User: How can a nanobody grip a mostly helical surface where lysines and arginines mingle with acidic, polar and a few greasy side chains? The site belongs to an SGNH domain-containing protein from Legionella parisiensis.

Target: MLVIALVGFYCKSKEGFLNRPFWKNFNEVNAQFVGPAWQYTKNDLCLKRYPFDEAKDYQWWFCMINKSKKPTVILLGNSFANQLYPGLLHNKLFSNETILSIGTCDAAKVGTTPLVDMPADPAFPCAGDRPLHQEKFINNIIKQNVGSLKYAIIAGLYGASEEYLARLKSRIDFLEKNHIKVIVFYLILFLIKKMLKAV

Starting nanobody: QVQLAETGGGLVQPGGARTLSCAASESNIDGYDLGWYRQAPGKPRELVAEITDDGILYYGDSLKGRFTISRDNAANTVNLQMNNLAPEDTALYYCNAENWPSGYYYNYWGQGTQVTVSS

This is the structural model for those sequences.
Amino acid sequence: MLVIALVGFYCKSKEGFLNRPFWKNFNEVNAQFVGPAWQYTKNDLCLKRYPFDEAKDYQWWFCMINKSKKPTVILLGNSFANQLYPGLLHNKLFSNETILSIGTCDAAKVGTTPLVDMPADPAFPCAGDRPLHQEKFINNIIKQNVGSLKYAIIAGLYGASEEYLARLKSRIDFLEKNHIKVIVFYLILFLIKKMLKAV
Amino acid sequence: QVQLAETGGGLVQPGGARTLSCAASESNIDGYDLGWYRQAPGKPRELVAEITDDGILYYGDSLKGRFTISRDNAANTVNLQMNNLAPEDTALYYCNAENWPSGYYYNYWGQGTQVTVSS
């Protein structure tokens, strides 16, 4: 139900996302994030403005902002969501926006990592309760910027359990309380590939 | 479930001062972010002031440093001191409490108390 309403909201607030240049650049953006080294996904402006001491020990951290102005768009989600940042920068629809990409975990999957069953690894940013720590940090950034933030993009979504959807709803409810329009981006390519195979 | 009750609203003359108080009826408020919001007729609800569970303060952009939020966790209250009130401050003022236990967002509102700044 929440996922259906979010897709409906996105389509209603936009002229449908399938016609947007965003999709045309998607594959080019994905090709840029090959390999394990996320060390090149940070810039000094973001790190100085939004310091997060816990991330100093992480194997990777995403903190990117394209302008010195206050953010107008915030990009949230896991490592897949992080891959959208370069595409957003090159999209004409966002040319006047200050885009903040912050964090690298899907907090809707609290207490687990989908790729590793080793929650004690101190360097893995999505193990244990670290997604909750990142969420609190990010919530404070949102509160600092309620006057400038217009849109939040939550991407890299693929969960459908009641627990997952309830946590996703929590993030949407918080953002909407602060008058931030939410754009939800599920893994549409997986869905399309599955439909094509069934034919 | 947190129940919130606002007091201290009413009629005030321009330039006047008023303190709003919000009492929480359930368990201690230590883990909550507490705040005041306001809504003027025909406008969206907007942040006035917020104090986080660890004491960080946020104020709405339009308040010009005239408002001060404080919390008393022992008394389960959050207060808003409003000074130098003007007609544009006329609104229904809401107490708010929110928290994030285990990644679940809970958001509680009071019924609101009217503040009217009249000539």

Reply: Burying charges costs them water, so a binder must offer partners while fitting the nonpolar patches. All structures and interface effects here are computed, not measured. Numbering is sequential, not an antibody scheme.

User: In the binder, Tyr58 of CDR2 rests against target Lys143 and Gln144, and Tyr105 of CDR3 against target Ser170, Asp173 and Phe174. What about phenylalanine in place of Tyr58 and arginine in place of Tyr105?

Reply: Predicted affinity is much lower, and no reliable pose emerges. Arginine may suit the patch around target Phe174 poorly, but the replacements cannot be judged separately.

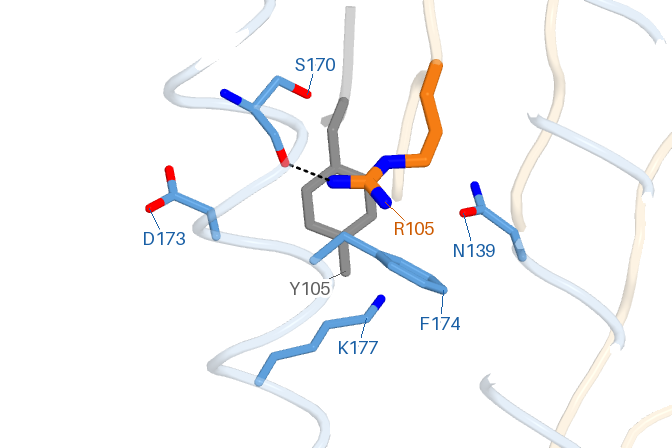
Arginine in place of Tyr105 near target Ser170, Asp173 and Phe174, with old side chains gray, new ones orange and target residues blue. Only one of the repeated predictions is pictured each time, with dashes for its possible hydrogen bonds; the text goes by what most predictions agree on, which may be fewer bonds.

User: From the start again, glutamine in place of Trp100 and aspartate in place of Asn107? In CDR3, the tryptophan lies against target Glu135, Asn139, Ser170, Arg171 and Phe174, the asparagine against target Lys177.

Reply: Predicted affinity falls sharply, leaving the pose uncertain. Glutamine probably cannot fill the space of a broad indole ring.

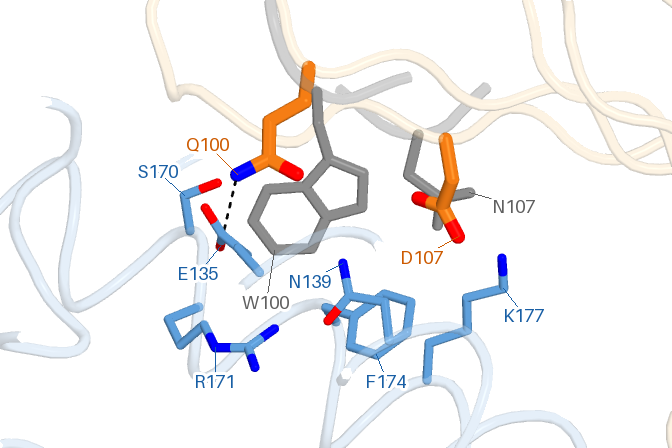
Glutamine in place of Trp100 and aspartate in place of Asn107, with target Asn139, Phe174 and Lys177.

User: What about asparagine in place of Asp33, asparagine in place of Thr52 and arginine in place of Ser102? Asp33, in CDR1, forms a salt bridge with target Lys143, which Thr52 grazes. Ser102's backbone hydrogen-bonds to target Arg167.

Reply: Predicted affinity is higher, making this the best design so far. Asn33 and Arg102 hold no steady contact, and Asn52 brushes target Asn140. Elsewhere, binder Asp54 pairs with target Lys136, and binder Gly103 and Asn107 hydrogen-bond to target Arg167 and Lys177 respectively. The benefit may be indirect, from loops resettling.

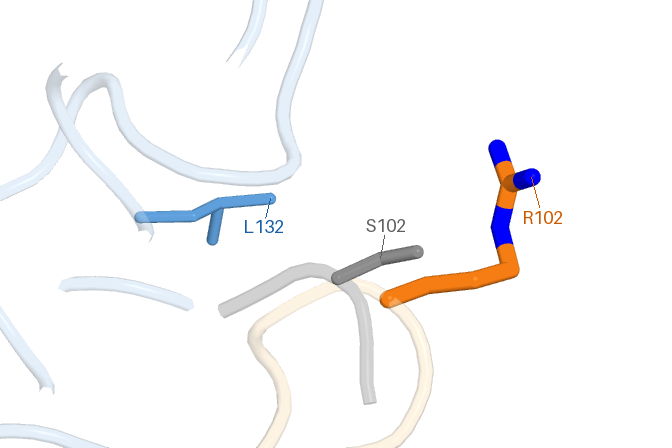
Arginine in place of Ser102, with target Leu132.

User: On that design, glutamate in place of Asp54, leucine in place of Tyr58 and asparagine in place of Tyr105? Asp54 has its new salt bridge, both tyrosines keep their packing, and Tyr58 also hydrogen-bonds to target Asn140.

Reply: This step gives much lower predicted affinity and no dependable pose. Losing both flat rings is a plausible cause, though the longer acid could contribute.

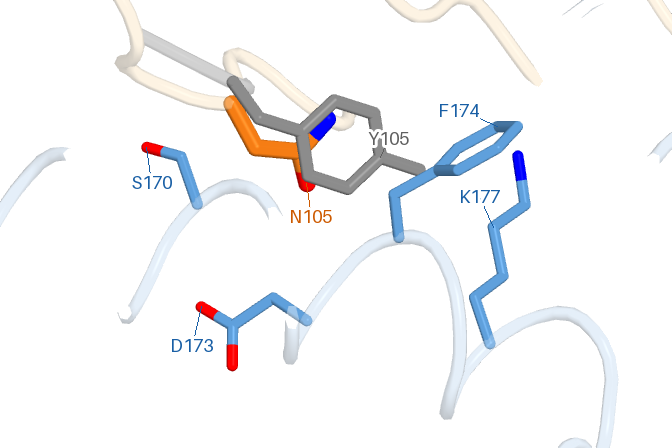
Asparagine in place of Tyr105, laid onto the earlier pose beside target Ser170, Asp173 and Phe174.

User: Suppose we combine phenylalanine in place of Tyr58 with aspartate in place of Asn107, giving up their hydrogen-bonding groups toward target Asn140 and Lys177?

Reply: Predicted affinity rises, and both are carried forward. Phe58 packs against target Asn140, Lys143 and Gln144 without the hydroxyl, while Asp107 gains a salt bridge to target Lys177, a likely benefit. This suggests that their earlier partners, Arg105 and Gln100, drove those losses.

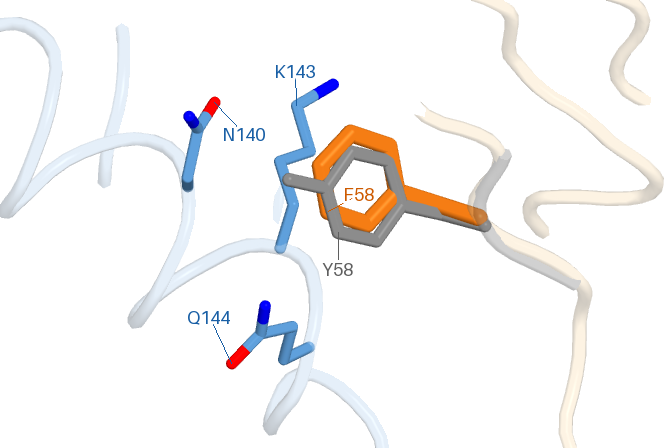
Phenylalanine in place of Tyr58, with target Asn140, Lys143 and Gln144.

User: Next, arginine in place of Gly103 and serine in place of Tyr104? The glycine skims target Leu132, Glu135 and their neighbors, and the tyrosine lies on target Ala166 and Arg167.

Reply: The result is far lower predicted affinity. Arg103 pairs with target Glu135 and hydrogen-bonds to the backbone of target Asp106, Ala107 and Lys109, but Ser104 hardly reaches the surface. The new bonds apparently cannot repay losing the ring, the glycine's flexibility, or both.

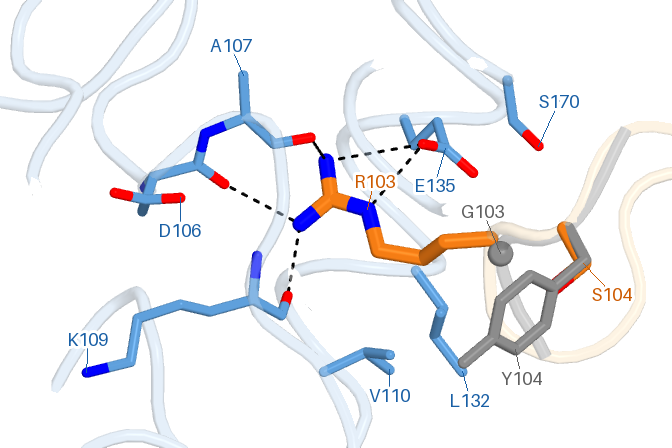
Arginine in place of Gly103 and serine in place of Tyr104, with target Ala107, Lys109, Glu135 and Ser170.

User: And arginine in place of Asn99, with phenylalanine in place of Tyr105? Asn99 has no steady contact. Tyr105 covers its usual patch and now hydrogen-bonds to target Lys177.

Reply: With higher predicted affinity, this becomes the best design so far. Phe105 keeps the packing and the backbone bond to target Ser170, and now leans against target Lys177. The ring seems to matter more than the hydroxyl. Arg99 makes no lasting contact, so its share is unclear.

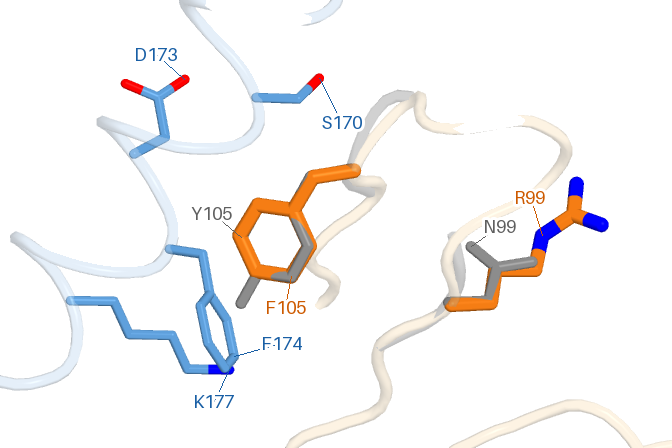
Phenylalanine in place of Tyr105 and arginine in place of Asn99, with target Ser170, Phe174 and Lys177.

User: What of phenylalanine in place of Glu50, arginine in place of Ile56 and glutamate in place of Asp107? Glu50 pairs with target Lys143, Ile56 grazes target Asn140, and Asp107 pairs with target Lys177.

Reply: Predicted affinity is essentially unchanged, so these are not kept. Phe50 packs against target Lys143 without a salt bridge, Arg56 meets target Asn140, and Glu107 preserves the pairing. Binder Leu47 also reaches target Val146. Added packing may offset the lost charge pair.

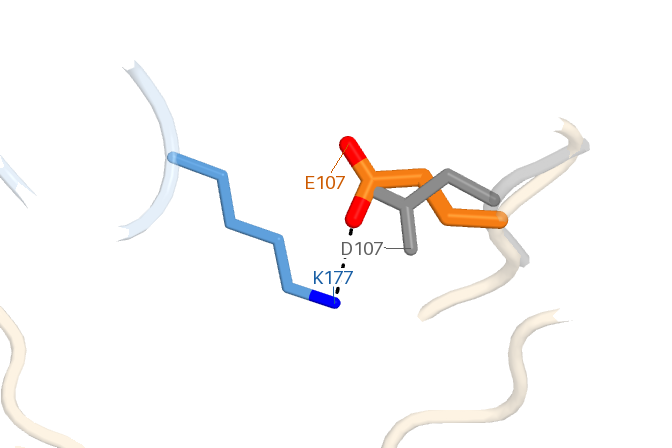
Glutamate in place of Asp107, with target Lys177.

User: Consider glycine in place of Asn96, glutamate in place of Arg102 and leucine in place of Tyr104. Asn96 hydrogen-bonds to target Lys177. Arg102 now pairs with target Asp129, and its backbone bonds to target Arg167, despite their like charges. Tyr104 lies on target Ala166 and Arg167.

Reply: Predicted affinity drops steeply, with no trustworthy pose. A hydrogen bond, a salt bridge and a ring are all at stake, and any could matter.

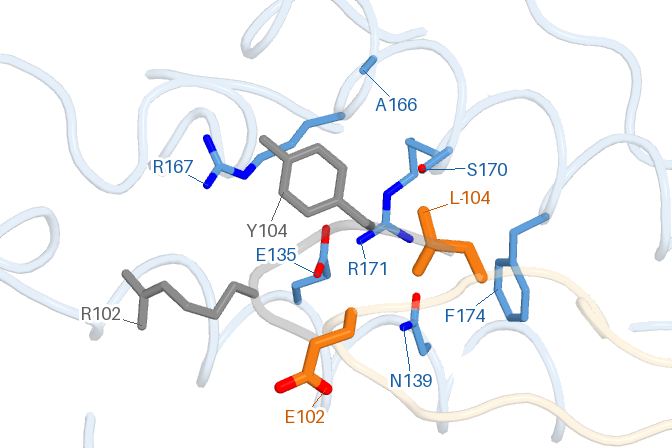
Leucine in place of Tyr104 and glutamate in place of Arg102, laid onto the earlier pose near target Ala166 and Arg167.

User: How about glutamine in place of Gly103, which skirts target Leu132, and threonine in place of Tyr104, the ring on target Arg167?

Reply: Predicted affinity is lower. Gln103 hydrogen-bonds to the backbone of target Lys109 and Gly111 and packs against target Leu132 and Arg167, while Thr104 only brushes target Ser170. Again, new contacts seem not to replace what the original pair provides.

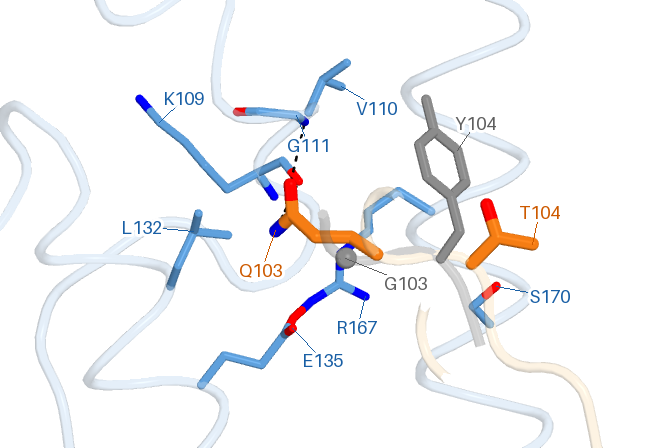
Glutamine in place of Gly103 and threonine in place of Tyr104, with target Lys109, Gly111, Leu132 and Arg167.

User: Then threonine in place of Asp53, glutamine in place of Asn96 and alanine in place of Gly103? Asp53 pairs with target Lys136, Asn96 bonds to target Lys177, and Gly103 makes only glancing contact.

Reply: Much lower affinity is predicted, and the pose is unresolved. Removing the acid probably costs a salt bridge, and the other replacements may crowd a close fit.

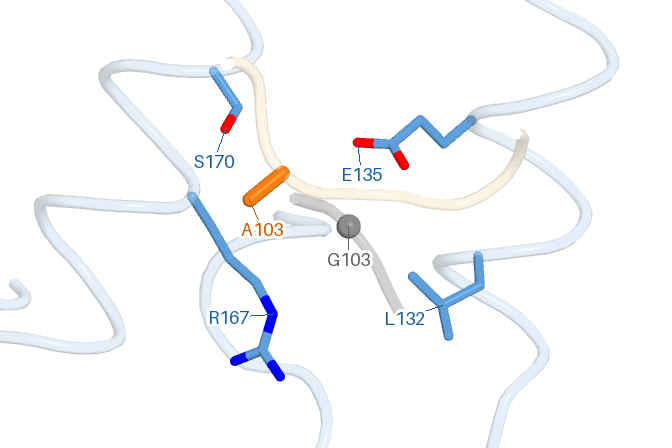
Alanine in place of Gly103, laid onto the earlier pose near target Leu132, Glu135 and Arg167.

User: What happens with asparagine in place of Asp54, leucine in place of Glu98 and phenylalanine in place of Asp107? These acids pair, in order, with target Lys136, with both Lys143 and Lys177, and with Lys177.

Reply: Predicted affinity is far lower, without a credible pose. Neutral side chains would leave those lysines short of countercharge, though no single acid can be blamed.

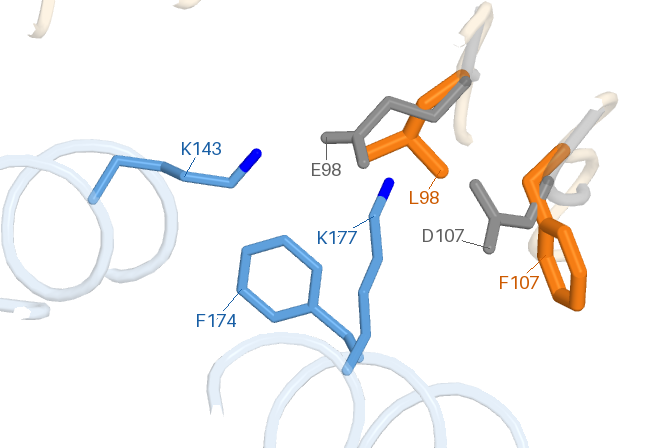
Phenylalanine in place of Asp107 and leucine in place of Glu98, laid onto the earlier pose near target Lys143 and Lys177.

User: And lysine in place of Glu98, leucine in place of Gly103 and histidine in place of Tyr104? Glu98 bridges target Lys143 and Lys177, while the other two sit by target Arg167.

Reply: Here predicted affinity falls a long way, and no convincing pose forms. A positive charge between target lysines should be repelled, and the other replacements may add to the cost.

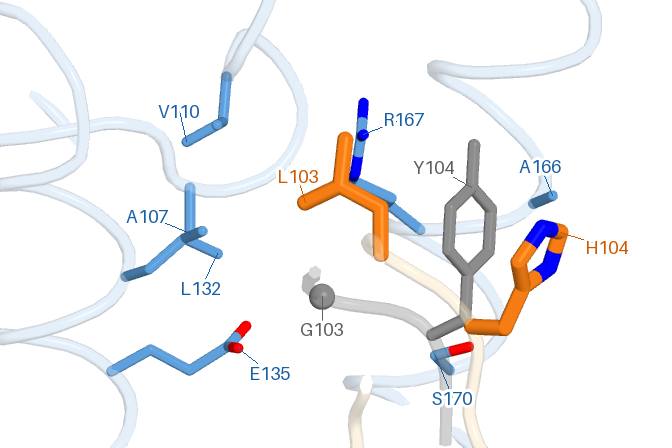
Leucine in place of Gly103 and histidine in place of Tyr104, laid onto the earlier pose near target Leu132, Ala166 and Arg167.

User: Take phenylalanine in place of Arg102, the partner of target Asp129, and aspartate in place of Tyr104, which covers target Ala166 and Arg167.

Reply: That leaves predicted affinity much lower. Phe102 keeps the backbone bond and trades the salt bridge for packing on target Leu132. Asp104 scarcely touches target Arg167, suggesting that opposite charge alone cannot replace the ring there.

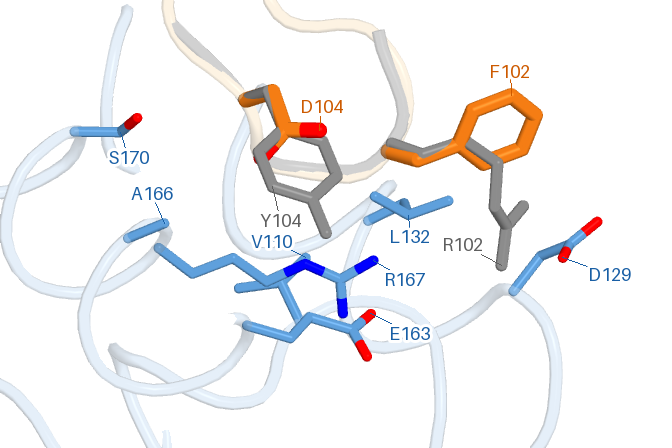
Phenylalanine in place of Arg102 and aspartate in place of Tyr104, with target Asp129, Leu132 and Arg167.

User: What about serine in place of Trp100, which spans target Glu135 to Phe174, and glutamate in place of Arg102, paired with target Asp129?

Reply: Predicted affinity goes down. Ser100 merely grazes target Glu135, and Glu102 retains only the backbone bond to target Arg167. Lost packing and lost charge pairing probably both contribute.

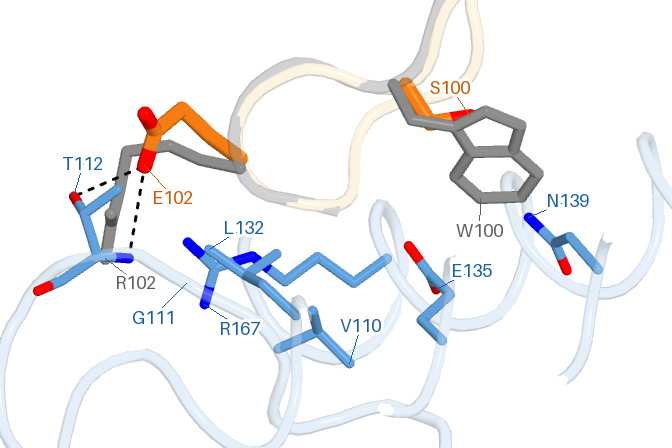
Glutamate in place of Arg102 and serine in place of Trp100, with target Leu132, Glu135 and Arg167.

User: And tryptophan in place of Ile56, leucine in place of Phe58 and methionine in place of Arg102? Ile56 grazes target Asn140, Phe58 covers target Asn140, Lys143 and Gln144, and Arg102 pairs with target Asp129.

Reply: Predicted affinity is substantially lower. Trp56 packs against target Asn140 and Gln144, Leu58 reaches only target Lys143, and Met102 meets target Leu132 without a salt bridge. Binder Tyr37 and Asn52 also lose hydrogen bonds, so the new bulk may unsettle its neighbors.

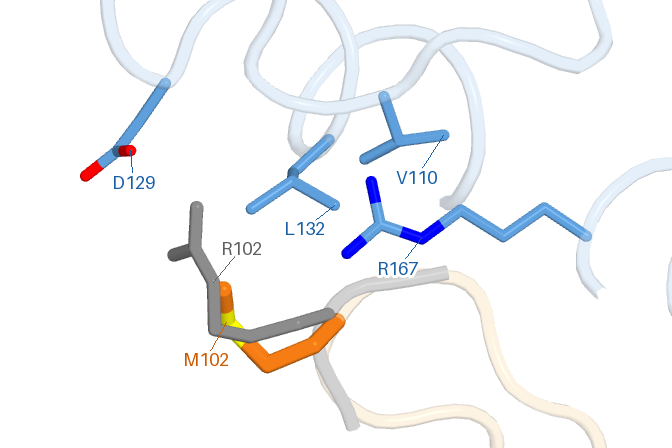
Methionine in place of Arg102, with target Asp129, Leu132 and Arg167.

User: Which design comes out best, and what does this target want?

Reply: The one carrying Asn33, Asn52, Phe58, Arg99, Arg102, Phe105 and Asp107, whose predicted affinity is much higher than the start's.

Final nanobody: QVQLAETGGGLVQPGGARTLSCAASESNIDGYNLGWYRQAPGKPRELVAEINDDGILFYGDSLKGRFTISRDNAANTVNLQMNNLAPEDTALYYCNAERWPRGYFYDYWGQGTQVTVSS

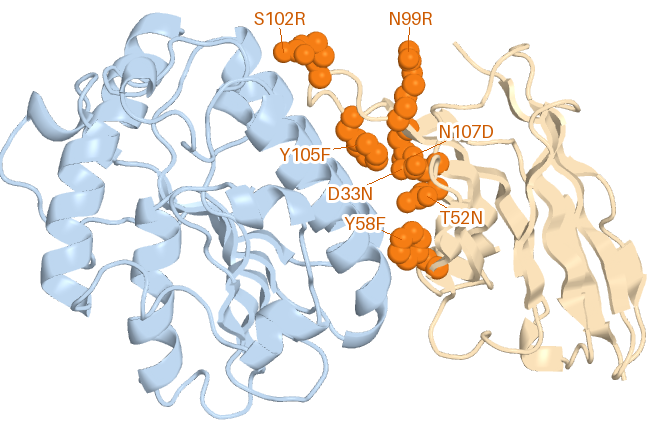
The final complex, target pale blue and binder pale orange, with side chains that differ from the start as orange spheres.

The predictions favor acids facing the target's lysines: binder Asp53 and Asp54 at Lys136, Glu98 between Lys143 and Lys177, and an acid at binder position 107 beside Lys177. Binder Asn96 adds a hydrogen bond there, and Arg102 suits target Asp129. Not every charge pair seems essential, since those of binder Asp33 and Glu50 can go when other changes accompany them.

They also favor rings along the helices: binder Trp100 and Phe105 around target Phe174, Tyr104 over target Ala166 and Arg167, and Phe58 against target Asn140, Lys143 and Gln144. Hydroxyls at binder positions 58 and 105 appear dispensable.

Because replacements come in groups, individual roles remain inferences. Still, the predictions argue against swapping out those rings for non-aromatic side chains, enlarging binder Gly103, or removing the central acids, even where new contacts appear.